# Nanobody design against a dinitrogenase iron-molybdenum cofactor biosynthesis protein

Target, from Paenibacillaceae: MEFQVAVASLDGVLINQHFGKNREFLIYRIQDNGEYELAERRELAAPCQSGQHHEDALVQAAKQLQDCSFVLVARIGPGAEKILAAHGIKAFEIYDRIDRAIDRLIQYLNGIKKKQESSTS

Starting nanobody, numbered sequentially like the target: QVQLVESGGGLAQAGGSLRLSCAASGRTSSIYSMAWFRQPPGKEREFVAAGSALGVITYYADSVKGRFTISRDNAKNTVYLQMNSLKPEDTAVYYCAANLRGLSIKEELYDYWGQGTQVTVSS

Predicted starting complex, target first:
């Protein structure tokens, strides 16, 4: 089973962007065995002009990232985090190298997997 | 622009040990993972070991599991291959490779390669 992670980065090295300001995300595809690759550089579409609100823009962003299970950003406000969660996306605030952040995410997920496996024995 | 230089190869006896090093230079901040491959005499290049940035995930070819250990010193931008319990079939040119986009056991996904270092194991 594989999943995708959206990373807020402009340079492909650091997670250094605020979710609400950033329109470019690097999409990583992560396989069940922990192999992973950069699958896509995705630029989110601008919100509609007429009648738009900040919250509408955040919902549009969340919809465009709905194929991702996680978002890694340097900063995210509680409103945006809540909107992402409503679309099945868990956000992590982390200012670090992308490769280290993905390693830590995999470690976190492996820890959850181990707990589930113990409970089924 | 990443340069990789392997060292530590040479002649070993069966049952012996060697430690290979691969120093990366250039734009090393772009490296996501590093791996070792080898090319035995007259055979195609094959995967040996790969490790993620923090070592959370490591992969080994079945033929080397339990005998070889990959490790990484991020401060020195260097990856190591500790080779224990060497066998004559471990004789090969060993190559270090860097992946700038992820972590894989597939050689076609590695962007930069070293020149290789010869390891010869005699019986």

All structures and binding effects here were computed rather than measured, and may be mistaken.

## CDR2 and CDR3 at the target's helix and strand

The first mutant of the starting nanobody was S52H/L103M. S52 in CDR2 hydrogen-bonded to the target's helical D103, while L103 in CDR3 lay against target strand residue Y36 and paired with it backbone to backbone. The variant showed much poorer predicted binding, and the starting design remained the parent. No reliable pose emerged. Histidine may have been too large for the serine's place, though the methionine could also have been responsible.

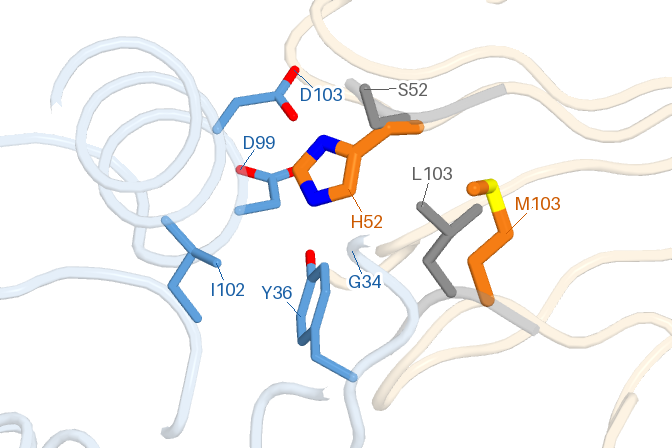
S52H/L103M overlaid on the parent's pose near target Y36 and D103, with old side chains gray, new ones orange and target residues blue. Throughout, dashed lines are the polar contacts of just the one model drawn; the discussion ignores those that don't recur across predictions.

S104R/I105L changed two CDR3 residues that hydrogen-bonded to target E35, the isoleucine through its backbone while also resting against it. Introducing the pair was predicted to lower binding sharply. The complex could not be modelled with confidence, so offering arginine to a glutamate was evidently not enough.

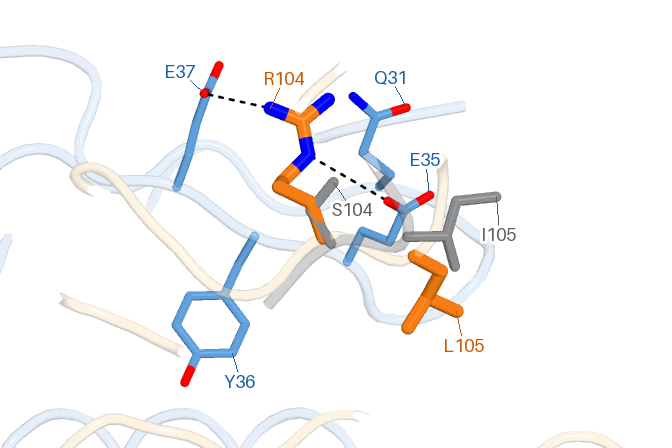
S104R/I105L near target E35, Y36 and E37.

In I57L/G102P, the CDR2 isoleucine had contacted target I106, and the CDR3 glycine had only grazed target Y36 and E37. The combination was strongly unfavorable for predicted binding and left the pose uncertain. Proline restricts the backbone and has no amide hydrogen, which might have distorted the stretch pairing with the target's strand.

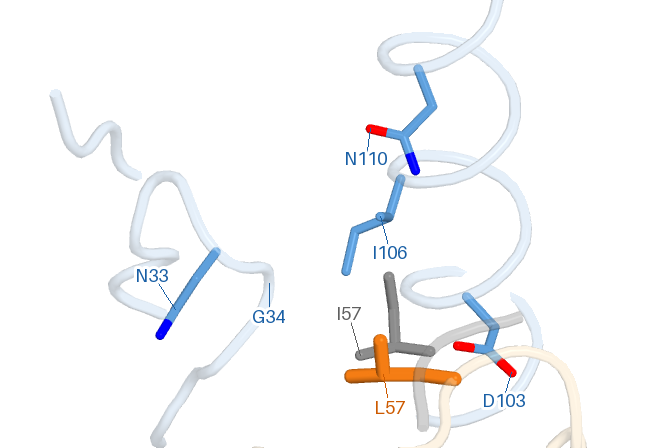
I57L overlaid on the parent's pose near target G34, D103 and I106.

G102R/L103F altered the same glycine and the leucine lying on target Y36. This variant showed far weaker binding in the prediction, with no dependable placement. Both replacements added bulk where the two backbones approached closely, a plausible source of crowding.

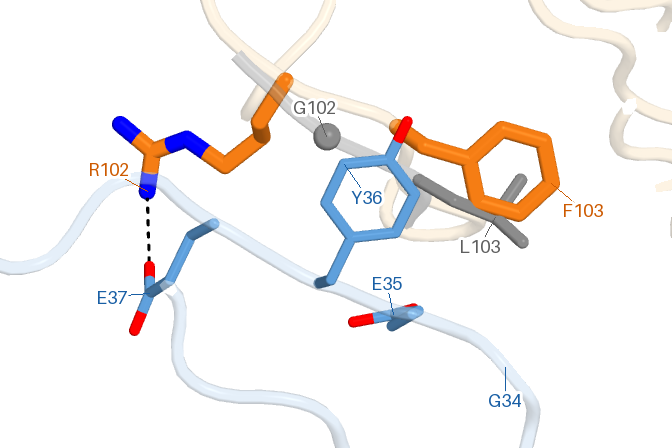
G102R/L103F beside target E35, Y36 and E37.

Y59D/L103T paired another change at that leucine with one at CDR2's Y59, which lay against target N33 and E35 and hydrogen-bonded to their backbones. Introducing these was expected to reduce binding severely. Again the pose was unresolved. Aspartate lacks tyrosine's reach and would put negative charge near target E35, while threonine offers Y36 less nonpolar surface.

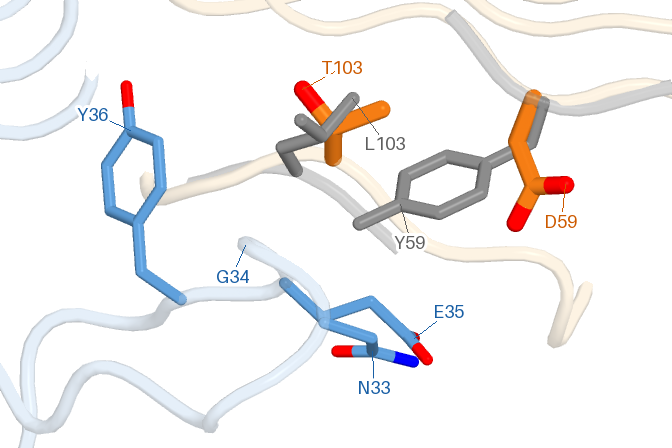
Y59D/L103T overlaid on the parent's pose near target N33, E35 and Y36.

## CDR1 and the CDR3 strand

S29Y/I105L changed a CDR1 serine whose backbone bonded to target R97, along with the isoleucine on target E35. The pair was roughly neutral for predicted binding and was not kept. L105 preserved the isoleucine's contacts, but Y29 found no consistent partner and the nanobody shifted. Its I31 lost a bond to target R97, and its Y32 lost those to target G12 and Y28. In apparent compensation, binder S30 bonded to target R97, I31 met target V13, and S52 bonded to target D99. That leucine was tolerated here cast suspicion on S104R in the earlier pair.

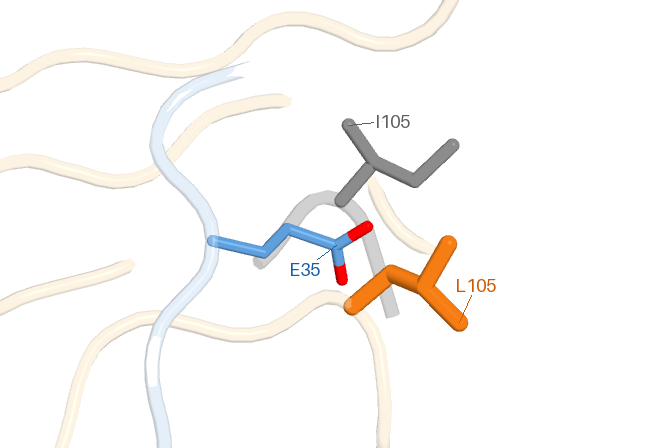
I105L beside target E35.

R101W/G102M replaced the arginine that paired backbones with target L38, and the glycine next to it. The variant showed a steep drop in predicted binding and had no trustworthy pose. Although a backbone bond needs no particular side chain, these bulky hydrophobic residues may have kept the loop from adopting the necessary shape.

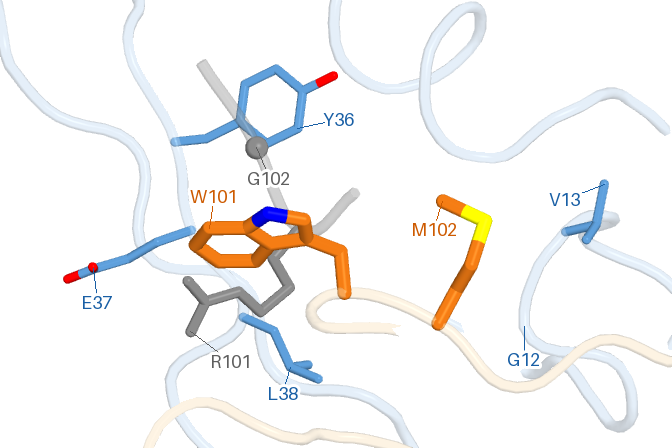
R101W/G102M near target V13, Y36, E37 and L38.

Next came Y32V/S104T. Y32 in CDR1 touched target Y28, Y36, I98 and D99, and hydrogen-bonded to Y28 and the backbone of G12, while binder S104 bonded to target E35. Introducing both was predicted to weaken binding greatly. T104 kept its bond, whereas V32 reached only target Y36. The loss of tyrosine's ring and hydroxyl was therefore the likelier cause.

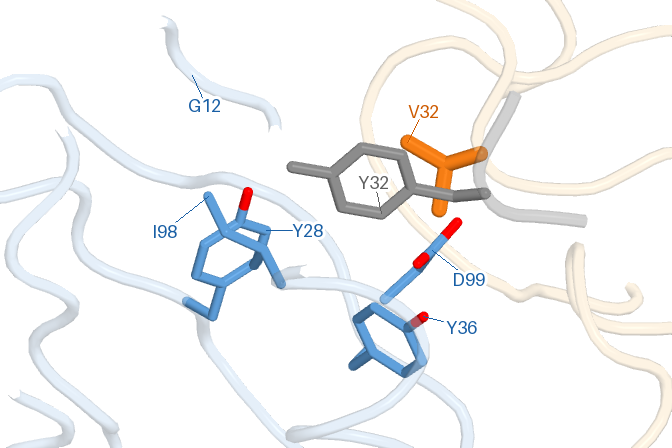
Y32V among target G12, Y28, Y36, I98 and D99.

## The helix face and its flanking contacts

V56I/I105K changed the CDR2 valine lying on target D103 and Q107, and the isoleucine on target E35. It was favorable for predicted binding and became the parent. Both new residues kept the same partners, though binder A53 lost its backbone bond to target D103. Isoleucine may have covered the helix better and lysine may have complemented the acidic strand, but no salt bridge appeared and the contacts did not explain the gain.

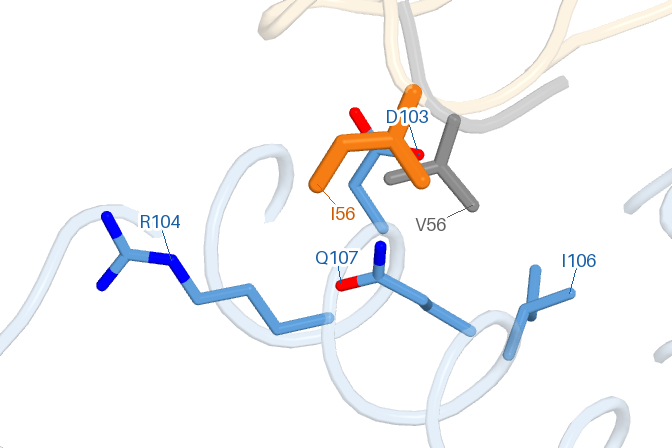
V56I against target D103, I106 and Q107.

I56V/K105G restored the valine over target D103 and Q107 and removed the side chain resting on target E35. The variant showed poorer predicted binding than its parent. G105 kept the backbone bond but lost the packing, and binder Y59 lost its bonds to target N33 and E35. V56 additionally reached target I106, and binder I57 met target G34 and Y36. A side chain at 105 may have helped hold this edge in place.

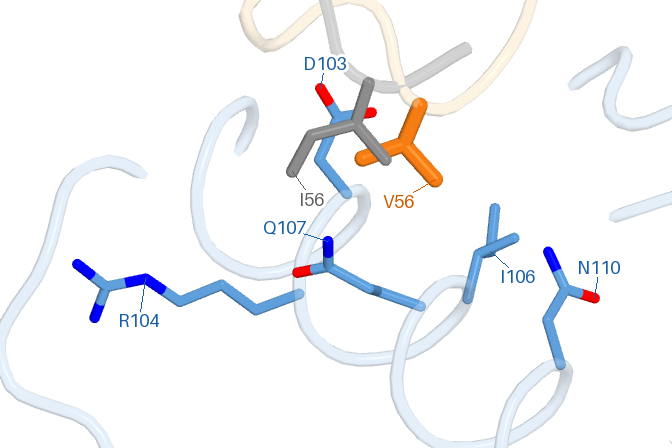
I56V near target D103, I106 and Q107.

In A53Y/L109I, the CDR2 alanine had sat against target D99 and the CDR3 leucine had brushed target E37. Introducing them was predicted to lower binding. Y53 spread across target R97, D99 and R100, while I109 stayed peripheral. The wider contact brought no benefit, perhaps because the ring covered charged groups that preferred water.

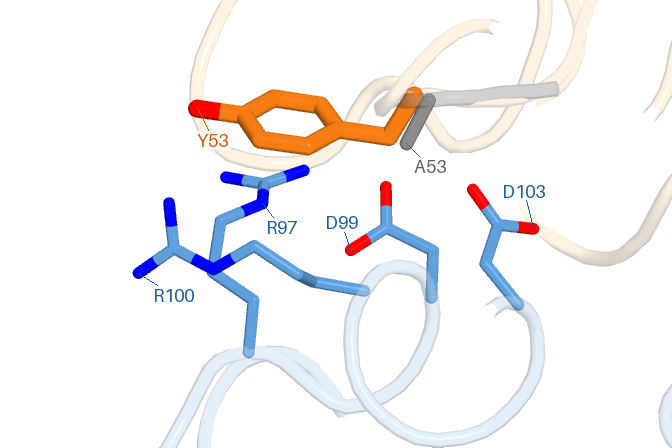
A53Y near target R97, D99 and R100.

Y32L/S52T changed the tyrosine nestled among target Y28, Y36, I98 and D99, and the serine bonded to target D103. This was highly unfavorable for predicted binding, and no convincing complex formed. Leucine could not supply tyrosine's hydrogen bonds, and threonine's extra methyl may have crowded the helix.

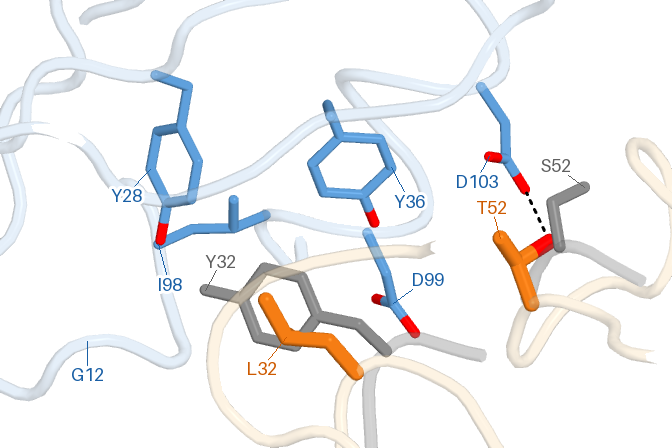
Y32L/S52T near target Y28, Y36, D99 and D103.

S29Q/I57S replaced the serine whose backbone bonded to target R97 and the isoleucine touching target I106. The variant showed better predicted binding and took over as parent. Q29 retained the backbone bond, S57 only skimmed target G34, D103 and I106, and binder A53 regained its bond to target D103. The smaller residue at 57 may have let CDR2 settle against the helix, although neither mutation was tested alone.

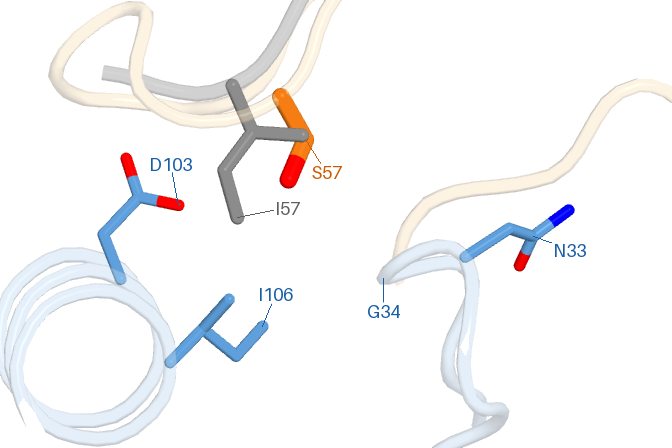
I57S near target G34, D103 and I106.

## Around target Q107, Y36 and E35

I56T/S104R changed the isoleucine on target D103 and Q107 and a serine that by now made only glancing contact with target E35. Introducing the pair was expected to cut binding drastically, and the pose became unreliable. Threonine made the helix contact more polar, but S104R had now accompanied this result with different partners, suggesting that arginine fitted poorly there.

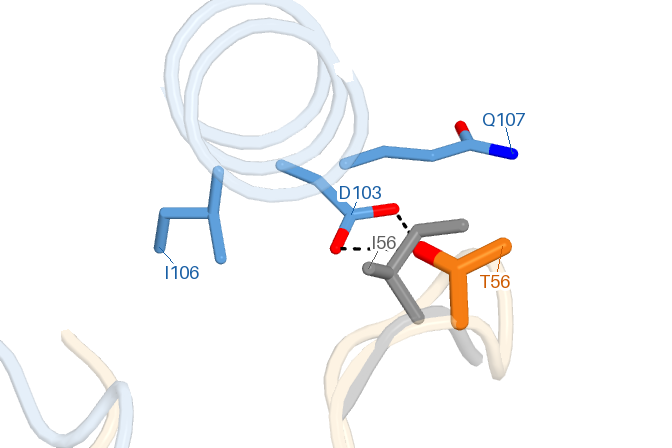
I56T near target D103, I106 and Q107.

I56V/K105I returned the residues on target D103/Q107 and E35 to their starting identities. The reversion was about neutral for predicted binding, and the parent stayed. V56 kept its partners and added target I106, while I105 held both the backbone bond and the packing. The earlier advantage of V56I/I105K thus seemed modest or dependent on context. It also pointed to glycine as the liability in I56V/K105G, although the parents differed.

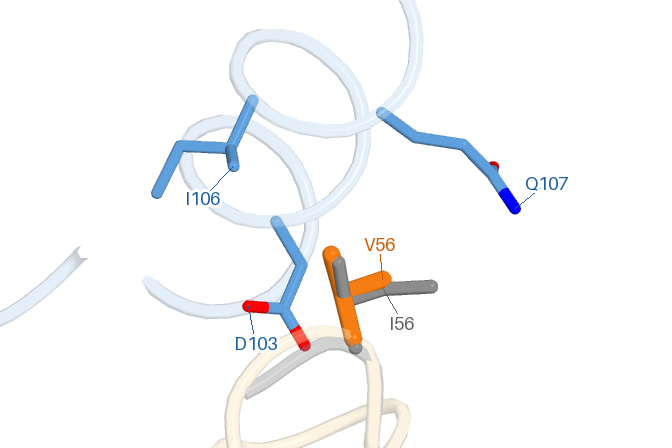
I56V beside target D103, I106 and Q107.

Y32D/L54P replaced the CDR1 tyrosine at target Y28 and Y36, and a CDR2 leucine that lay across target R100, D103 and R104 with its backbone bonded to D103. The variant showed much weaker computed binding and no credible pose. Aspartate would bring like charge toward target D99, and proline cannot donate a backbone hydrogen bond, so either could have been enough.

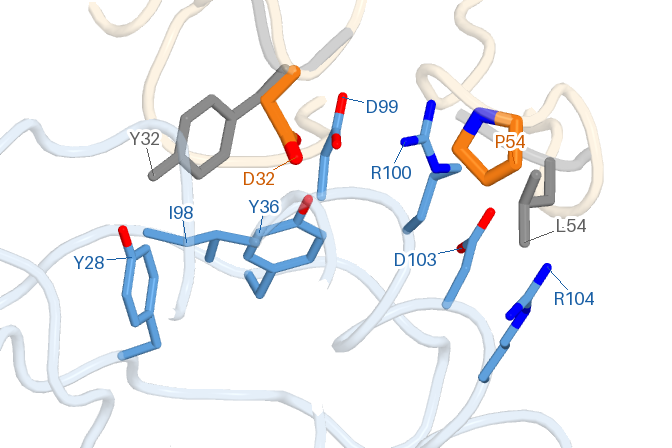
Y32D/L54P overlaid on the parent's pose near target Y28, D99, R100 and D103.

L103I/S104Q altered the leucine paired with target Y36 and the serine at the fringe of target E35. Introducing them was predicted to lower binding markedly, leaving the placement in doubt. Isoleucine's branch near the backbone or glutamine's length might have disturbed the strand pairing. Every replacement of L103 had fared badly, but always alongside another mutation.

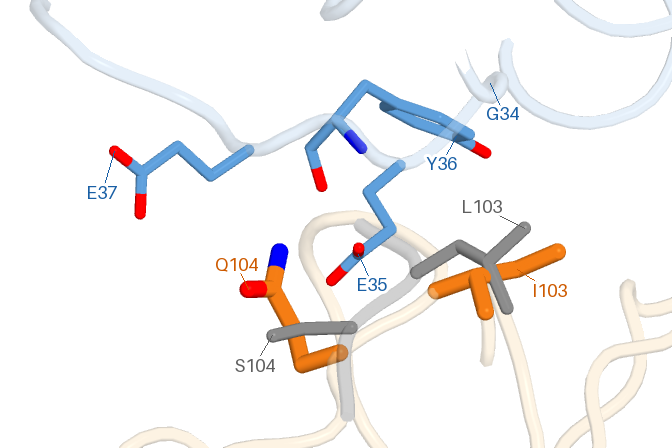
L103I/S104Q overlaid on the parent's pose near target E35, Y36 and E37.

I56D/S57L changed the isoleucine on target D103 and Q107 and the serine skimming target I106. It was very unfavorable for predicted binding. D56 hydrogen-bonded to target Q107 but left D103, and L57 pressed against target D103 and I106. Meanwhile binder A53 lost its contacts with target D99 and R100 and its bond to D103. Charge repulsion, added bulk or both probably displaced CDR2.

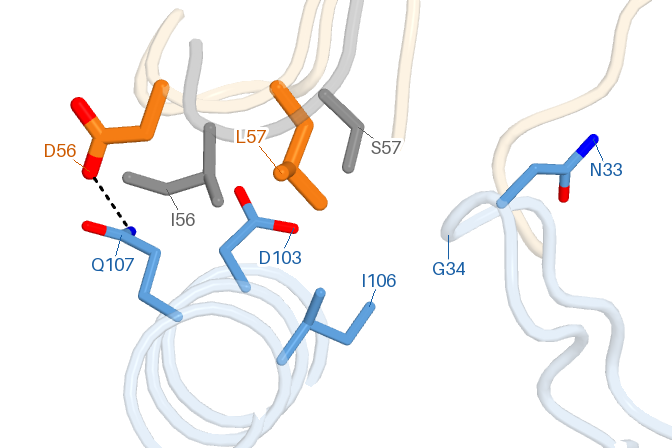
I56D/S57L near target D103, I106 and Q107.

## What this target wants from a binder

The best design carried S29Q/V56I/I57S/I105K, with a confidently modelled interface and better predicted binding than the start: QVQLVESGGGLAQAGGSLRLSCAASGRTQSIYSMAWFRQPPGKEREFVAAGSALGISTYYADSVKGRFTISRDNAKNTVYLQMNSLKPEDTAVYYCAANLRGLSKKEELYDYWGQGTQVTVSS

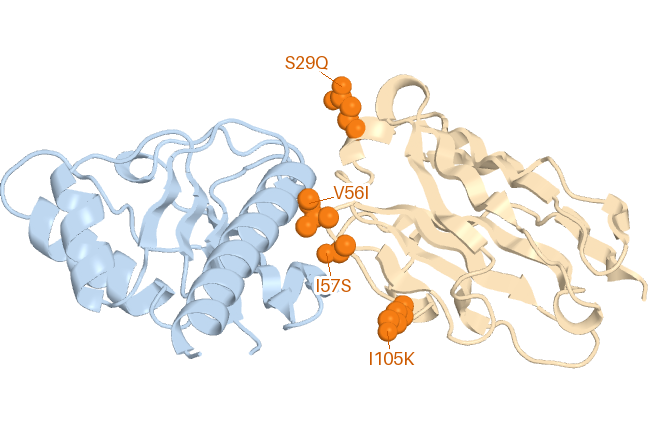
The final complex, with the target pale blue, the nanobody pale orange and the mutated side chains as orange spheres.

In CDR1, the predictions favored tyrosine at 32, whose ring and hydroxyl engaged the site formed by target G12, Y28, Y36, I98 and D99. Mutants carrying valine, leucine or aspartate there all fared far worse. Binder positions 29 and 31 held target R97 through their backbones.

Along the helix around target D103, the models favored small residues at binder 52 and 53, with serine at 52 supplying a hydrogen bond. They preferred leucine at 54 and isoleucine or valine at 56, while a small residue at 57 was part of an improved pair. Binder Y59 secured the target backbone at N33 and E35.

On the strand from target E35 to L38, they favored keeping binder R101, G102, L103 and S104, apparently to preserve backbone pairing. Position 105 accepted lysine, isoleucine or leucine, each able to lie against target E35, but seemed to need more than glycine.

The predictions argued against prolines in the contacting loops, added bulk at binder 102 or 104, and aspartate near the target's acidic residues. Because every mutant carried a pair of changes, these preferences for individual positions remain inferences.